Scientist: The target is a bacterial cytidyltransferase-like domain-containing protein.

Target sequence: MSVVFVGRFQPLHNGHVSVIQQYTDLVIAIGSSQYSRSADNPLNFAERLWCLQQVTTAPIVAVPDIHDDAHWVEHLLNIVYTVTPTVDGVISGNAHVQRLCQAAGVTVIPIVPTLPIDATALRQLIRQHNPIWKQYVPTVIHQSIEPIIAQTPA

Starting minibinder: SREEIKEQYKILGQIPMIALDGSAKFEKETGITVTGEESNSFQEKLYKQVLKGKKYTEKDLEKKVEEFLEKIKEKAEKEKKQ

Colleague: Every structure and effect on binding here is computed, not measured.

Scientist: What happens with methionine in place of the binder's Leu12, in helix 1, and serine in place of Leu51, in helix 2?

Colleague: The pair is expected to reduce affinity sharply. Leu12 nestles against the target's Pro64, His75 and Ile79, whereas methionine only grazes His75. Serine gives up Leu51's faint contact with the target's Ile66 and His75. Lost hydrophobic packing is the likely cost, though either mutation could be responsible.

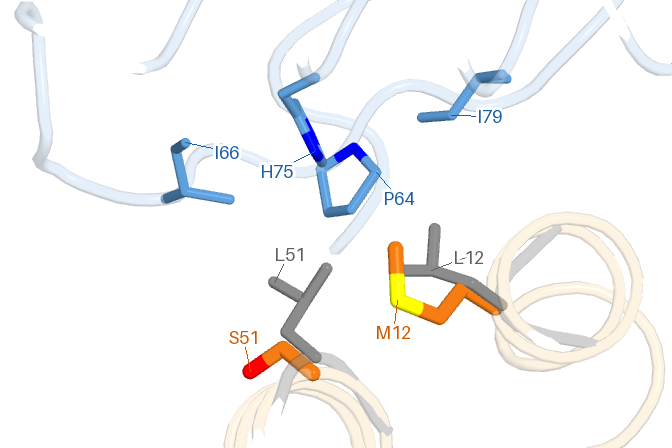
Met12 and Ser51 near target Pro64, Ile66, His75 and Ile79, with old side chains gray, new ones orange and target residues blue. In every panel, a dashed line is a polar contact in that particular model; the text goes by what most predictions agree on, which may be fewer bonds.

Scientist: And methionine in place of Tyr9, in helix 1?

Colleague: A large drop in affinity is predicted. Tyr9 lies against the target's Asn78 and Ile79, and with methionine no reliable pose emerges. A flexible chain may be a poor substitute for the broad, rigid ring.

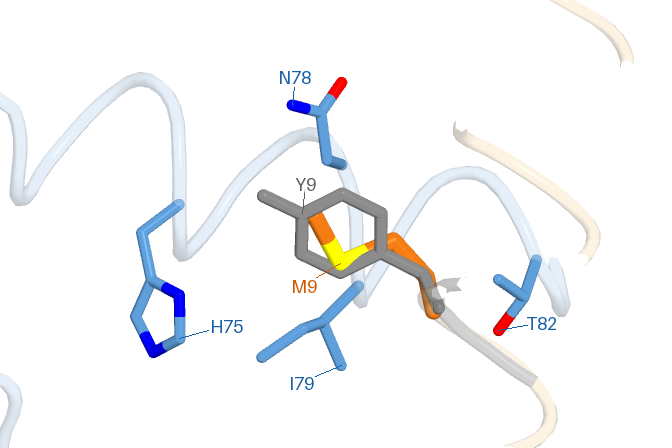
Met9, overlaid on the parent's pose, near target Asn78 and Ile79.

Scientist: What about lysine in place of Leu12?

Colleague: This is expected to reduce affinity greatly, and the binder's placement becomes uncertain. Lysine brings a charge to the largely nonpolar patch around target Pro64 and Ile79. Like methionine, it also lacks leucine's branching, which may matter for the fit.

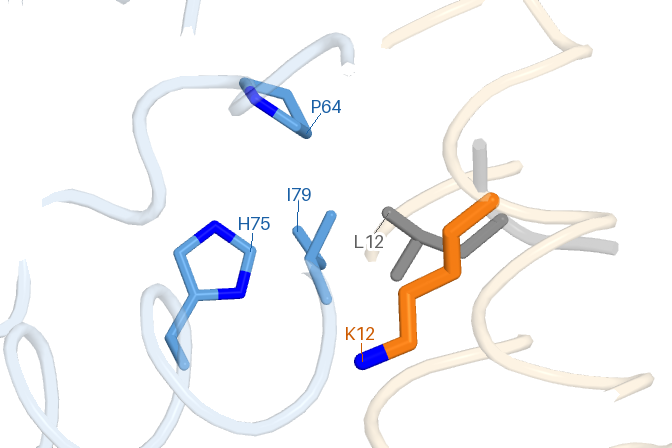
Lys12 with target Pro64, His75 and Ile79.

Scientist: How does asparagine in place of Tyr47, in helix 2, fare?

Colleague: It is expected to enhance affinity, and this design becomes the parent. Tyrosine hydrogen-bonds to the target's Ser33 and rests on Gln34 and Pro64. Asparagine keeps only Pro64, and the binder's Leu12 loses touch with target His75. Those losses don't explain the gain; perhaps a smaller side chain lets the helix settle more comfortably against the target's loops.

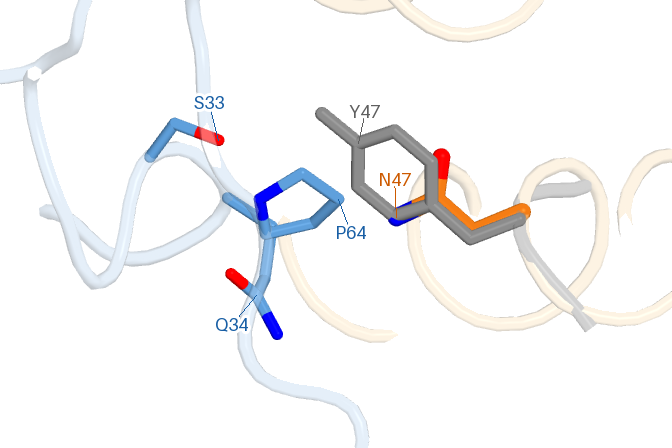
Asn47 with target Ser33, Gln34 and Pro64.

Scientist: Staying in helix 2, what of histidine in place of Gln43, with glutamine in place of Asn47?

Colleague: Predicted affinity falls steeply. Position 43 still meets the target's Gln34, and position 47 its Pro64, but the binder's Glu44 loses a hydrogen bond to Gln34. Either the ring or the longer amide might disturb that neighboring bond.

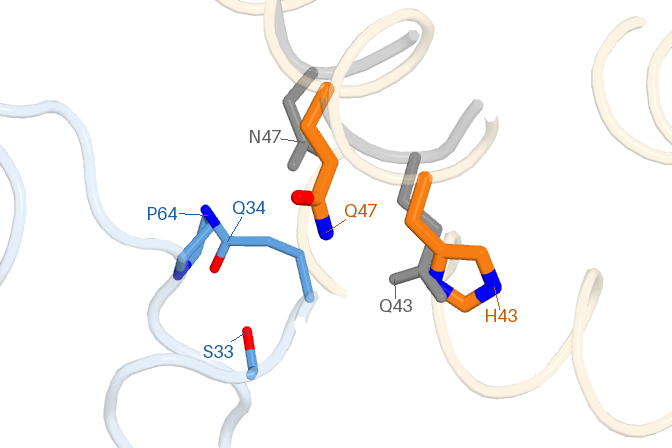
His43 and Gln47 with target Ser33, Gln34 and Pro64.

Scientist: Suppose we put arginine in place of Tyr9 and serine in place of Glu44?

Colleague: That is expected to reduce affinity heavily, and the binder shifts pose. Arginine retains the target's Asn78 but not Ile79. Glu44, in helix 2, packs against and hydrogen-bonds to target Gln34 and Tyr35, while serine, probably too short, makes no lasting contact.

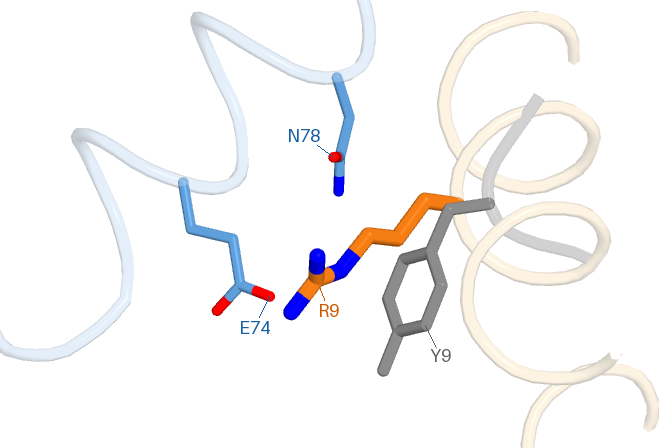
Arg9 near target Glu74 and Asn78, with the parent overlaid on the new pose.

Scientist: And tyrosine in place of Lys10 with tryptophan in place of Pro16, both in helix 1?

Colleague: Much weaker binding is predicted, in a different pose. Lys10's contact with the target's Thr82 disappears. Pro16 sits on target Phe45, but tryptophan lands on the target's Glu47, Trp50, Ser144 and Ile148 instead. Its large ring may not fit the original site.

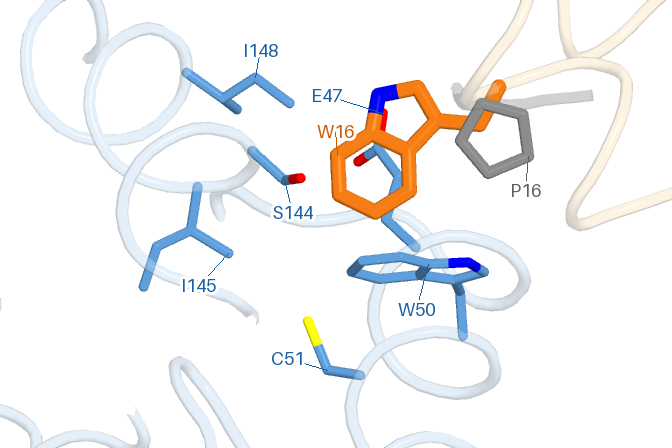
Trp16 near target Glu47, Trp50, Ser144 and Ile148, with the parent overlaid on the new pose.

Scientist: What about valine in place of Pro16, plus arginine in place of Asn40 in helix 2?

Colleague: Together they are expected to reduce affinity severely, leaving no dependable pose. In the parent, Pro16 meets the target's Phe45, while Asn40 touches its Tyr35 and hydrogen-bonds to the Ser36 backbone. Valine could alter the helix's local shape, or arginine could crowd that loop.

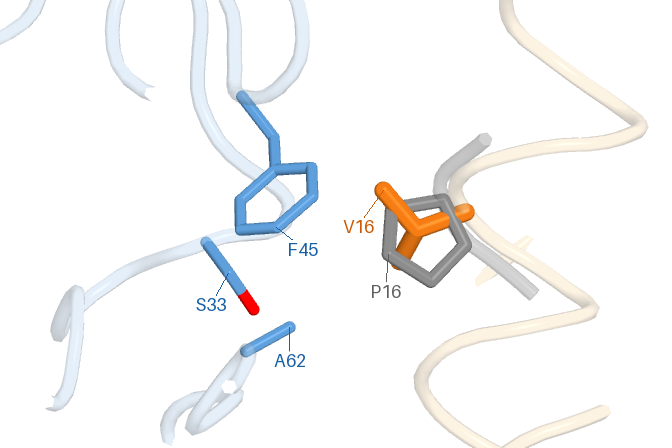
Val16, overlaid on the parent's pose, near target Ser33, Phe45 and Ala62.

Scientist: How about tyrosine in place of Met17, in helix 1, and serine in place of Gln43?

Colleague: Affinity is expected to fall a long way. Met17 covers the target's Phe45, Ala46 and Leu49; tyrosine keeps Phe45 and Leu49. Serine hardly reaches target Gln34, where glutamine packs. Too much bulk at one site or too little reach at the other could explain it.

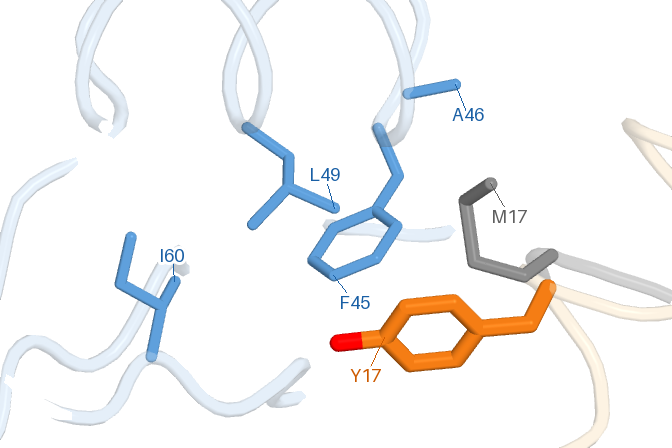
Tyr17 with target Phe45, Ala46 and Leu49.

Scientist: What comes of arginine in place of Pro16 and valine in place of Leu20, also in helix 1?

Colleague: A major loss of affinity is predicted, with no trustworthy pose. Leu20 spans the target's Asn44, Phe45 and Ala46, and Pro16 shares Phe45. Adding charge and shortening a hydrophobic side chain could each spoil the packing around that ring.

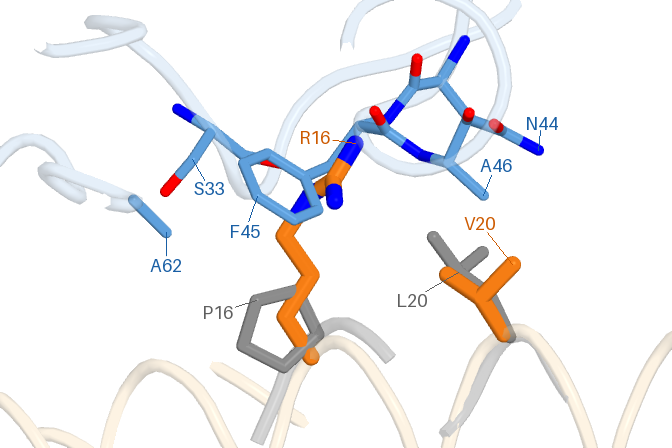
Arg16 and Val20, overlaid on the parent's pose, near target Asn44, Phe45 and Ala46.

Scientist: And proline in place of Glu44?

Colleague: It is expected to reduce affinity drastically, and the complex is no longer well defined. Like serine, proline cannot reproduce glutamate's hydrogen bonds to the target's Gln34 and Tyr35. It may also kink helix 2.

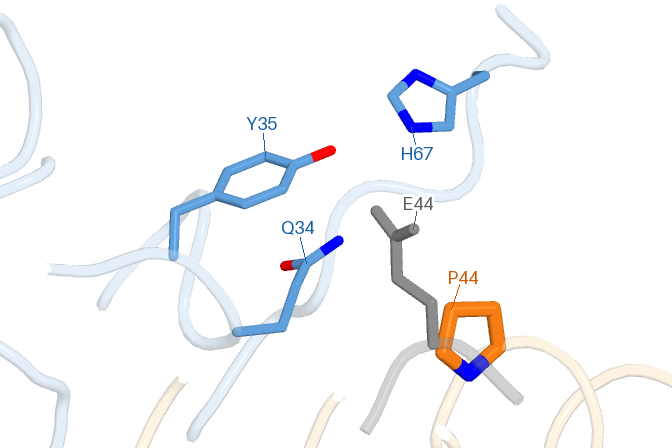
Pro44, overlaid on the parent's pose, near target Gln34, Tyr35 and His67.

Scientist: What does methionine in place of Gln14 do?

Colleague: Predicted affinity stays about the same. Neither side chain at this helix 1 position holds a contact with the target, so the added hydrophobicity probably finds no partner. The parent stays.

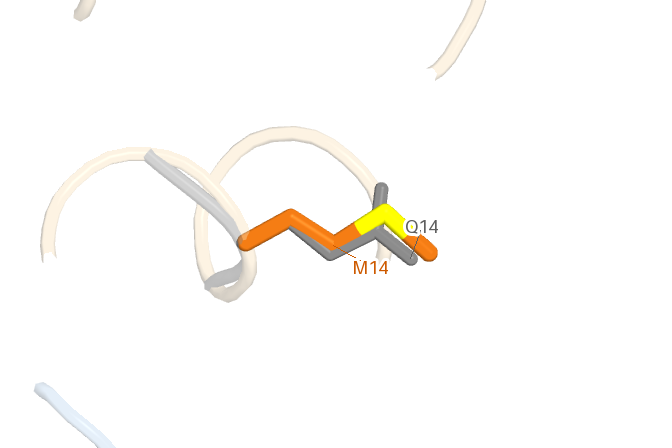
Met14, with no target residue close enough to draw.

Scientist: And alanine in place of Lys52, in helix 2?

Colleague: That is expected to leave affinity essentially unchanged, and it isn't carried forward. Neither residue engages the target steadily, and the lysine's charge appears dispensable.

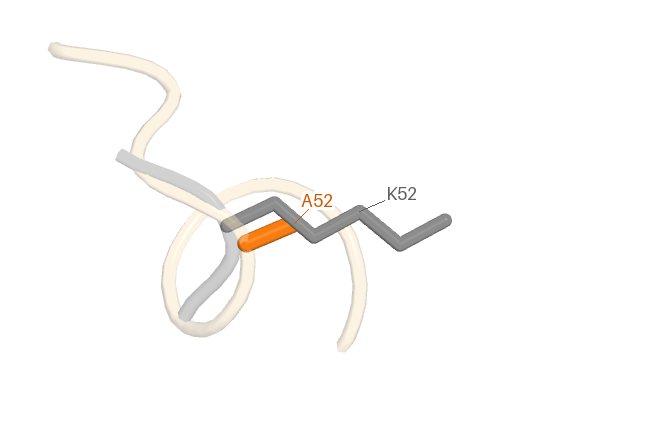
Ala52, with no target residue near enough to show.

Scientist: What if we combine leucine in place of Tyr9 with serine in place of Gln43?

Colleague: The predictions give far lower affinity and no settled pose. Leucine is hydrophobic but lacks the flat ring that covers the target's Asn78 and Ile79, and serine shortens the side chain facing target Gln34. Their effects can't be separated.

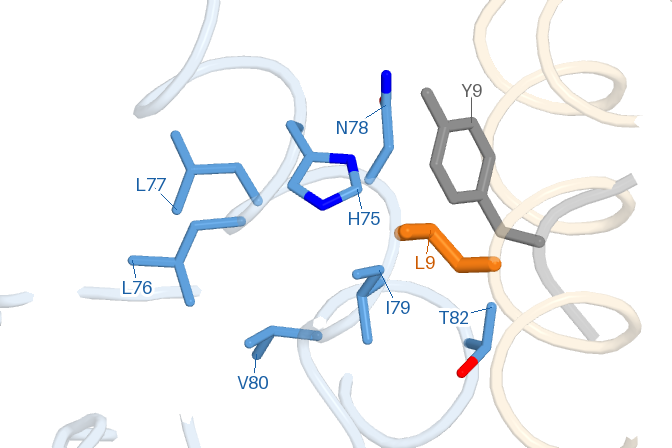
Leu9, overlaid on the parent's pose, near target His75, Asn78 and Ile79.

Scientist: How about glutamate in place of Lys6 and methionine in place of Lys10?

Colleague: These mutations are expected to reduce affinity strongly, with the binder's position left unresolved. Both helix 1 lysines lean on the target's Thr82. Their shape or positive charge may matter, although contact with a neutral threonine doesn't by itself explain so large a loss.

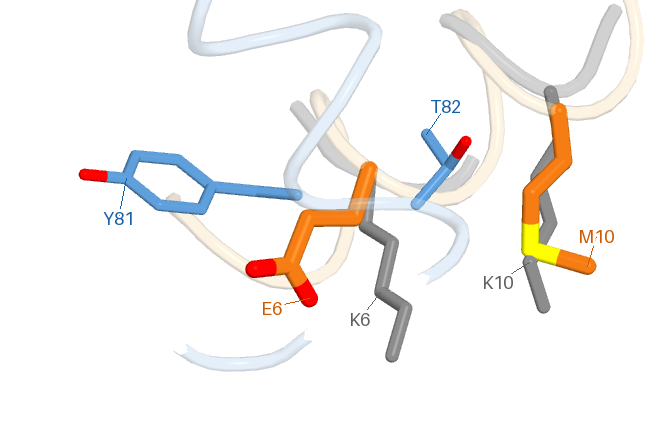
Glu6 and Met10, overlaid on the parent's pose, near target Tyr81 and Thr82.

Scientist: And leucine in place of Met17 with alanine in place of Asn40?

Colleague: This design is expected to enhance affinity, so it takes over as the parent. Leucine keeps the target's Phe45 while letting go of Ala46 and Leu49. Alanine sacrifices the backbone hydrogen bond to target Ser36, but tucks against Gln34 as well as Tyr35. Both residues suit helices, and a small methyl group may allow a closer fit to the loop, but neither mutation can be credited alone.

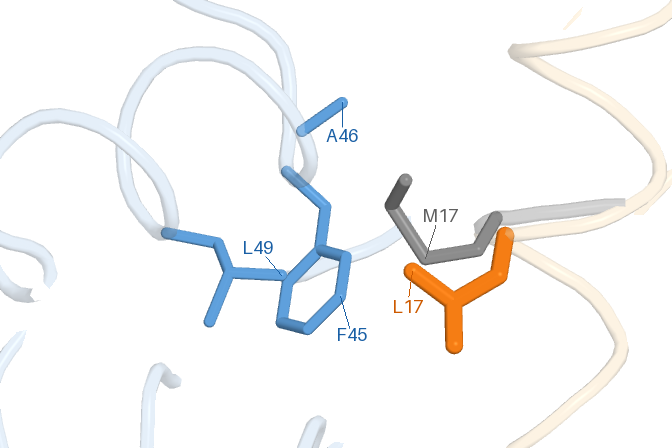
Leu17 with target Phe45, Ala46 and Leu49.

Scientist: What about asparagine in place of Tyr9 and threonine in place of Gly36, in helix 2?

Colleague: Modelled affinity drops substantially, and the pose changes. Position 9 leaves the target's Asn78 and Ile79 to touch Leu49 and hydrogen-bond with Gln53 and Ile60. Gly36 only skims target Ser36 and Arg37, whereas threonine bonds to Gln151. These new bonds apparently don't make up for the original fit.

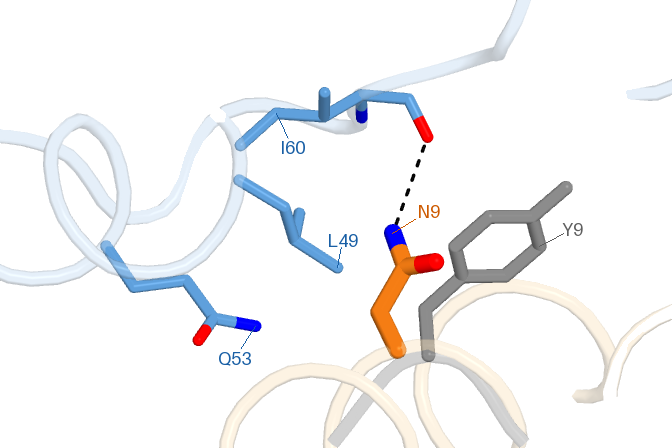
Asn9 near target Leu49, Gln53 and Ile60, with the parent overlaid on the new pose.

Scientist: And methionine in place of Pro16, with tyrosine in place of Asn47?

Colleague: They are expected to reduce affinity considerably. Methionine adds the target's Ser33 to Phe45, tyrosine adds Gln34 to Pro64, and the binder's Tyr9 gains target His75. However, the binder's Lys6 and Lys10 lose target Thr82, and Leu20 loses target Asn44. The extra bulk may lever helix 1 out of its seat.

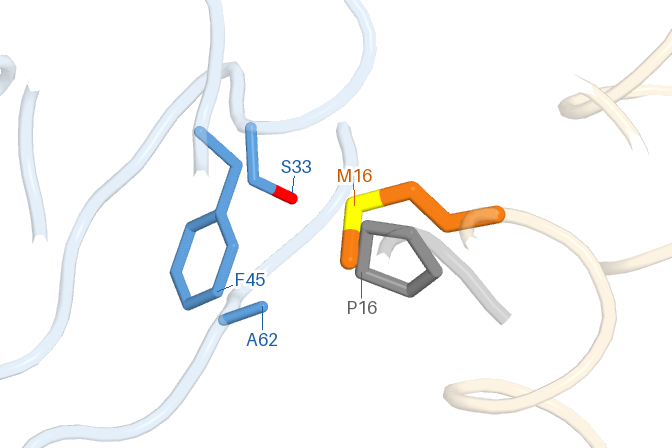
Met16 with target Ser33, Phe45 and Ala62.

Scientist: What does glycine in place of Leu17 do?

Colleague: A steep loss of affinity is expected, and no convincing pose remains. Glycine removes the side chain resting on the target's Phe45, and its flexibility may loosen helix 1.

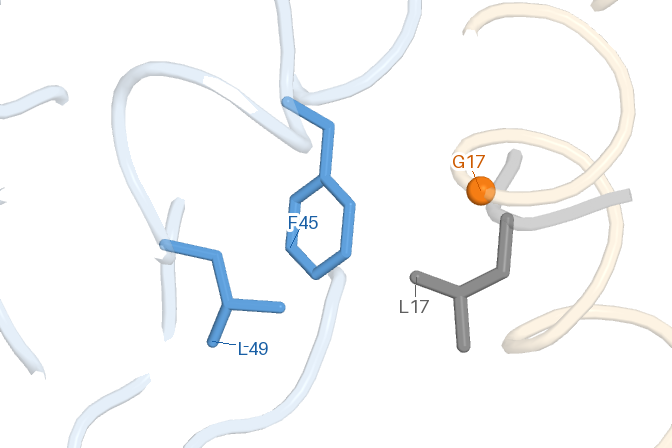
Gly17 with target Phe45 and Leu49.

Scientist: Which design comes out best overall?

Colleague: The one with asparagine in place of Tyr47, leucine in place of Met17 and alanine in place of Asn40. It has a confidently modelled interface and is expected to bind far more tightly than the starting design.

Its sequence: SREEIKEQYKILGQIPLIALDGSAKFEKETGITVTGEESASFQEKLNKQVLKGKKYTEKDLEKKVEEFLEKIKEKAEKEKKQ

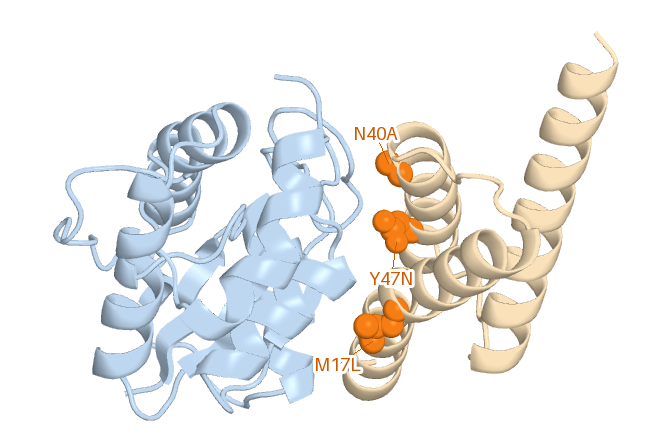
The whole final complex, with the target pale blue, the binder pale orange and side chains that differ from the start as orange spheres.

Scientist: So what does this target want from a binder?

Colleague: On helix 1, the predictions favor the aromatic Tyr9 against target Asn78 and Ile79, the branched Leu12 against Ile79, and nonpolar Pro16, Leu17 and Leu20 around target Phe45. Lys6 and Lys10 stay beside target Thr82.

On helix 2, they favor small Ala40 against target Gln34 and Tyr35, Gln43 reaching Gln34, and compact Asn47 on target Pro64. Glu44 supplies hydrogen bonds to the target's Gln34, Tyr35 and His67. Support for several of these choices comes only from paired mutations.

The predictions argue against replacing Tyr9's ring, putting charge at position 12, glycine at 17 or proline at 44, and, less certainly, adding bulk at 16 or 47. They favor a close fit over extra contacts bought by shifting the binder.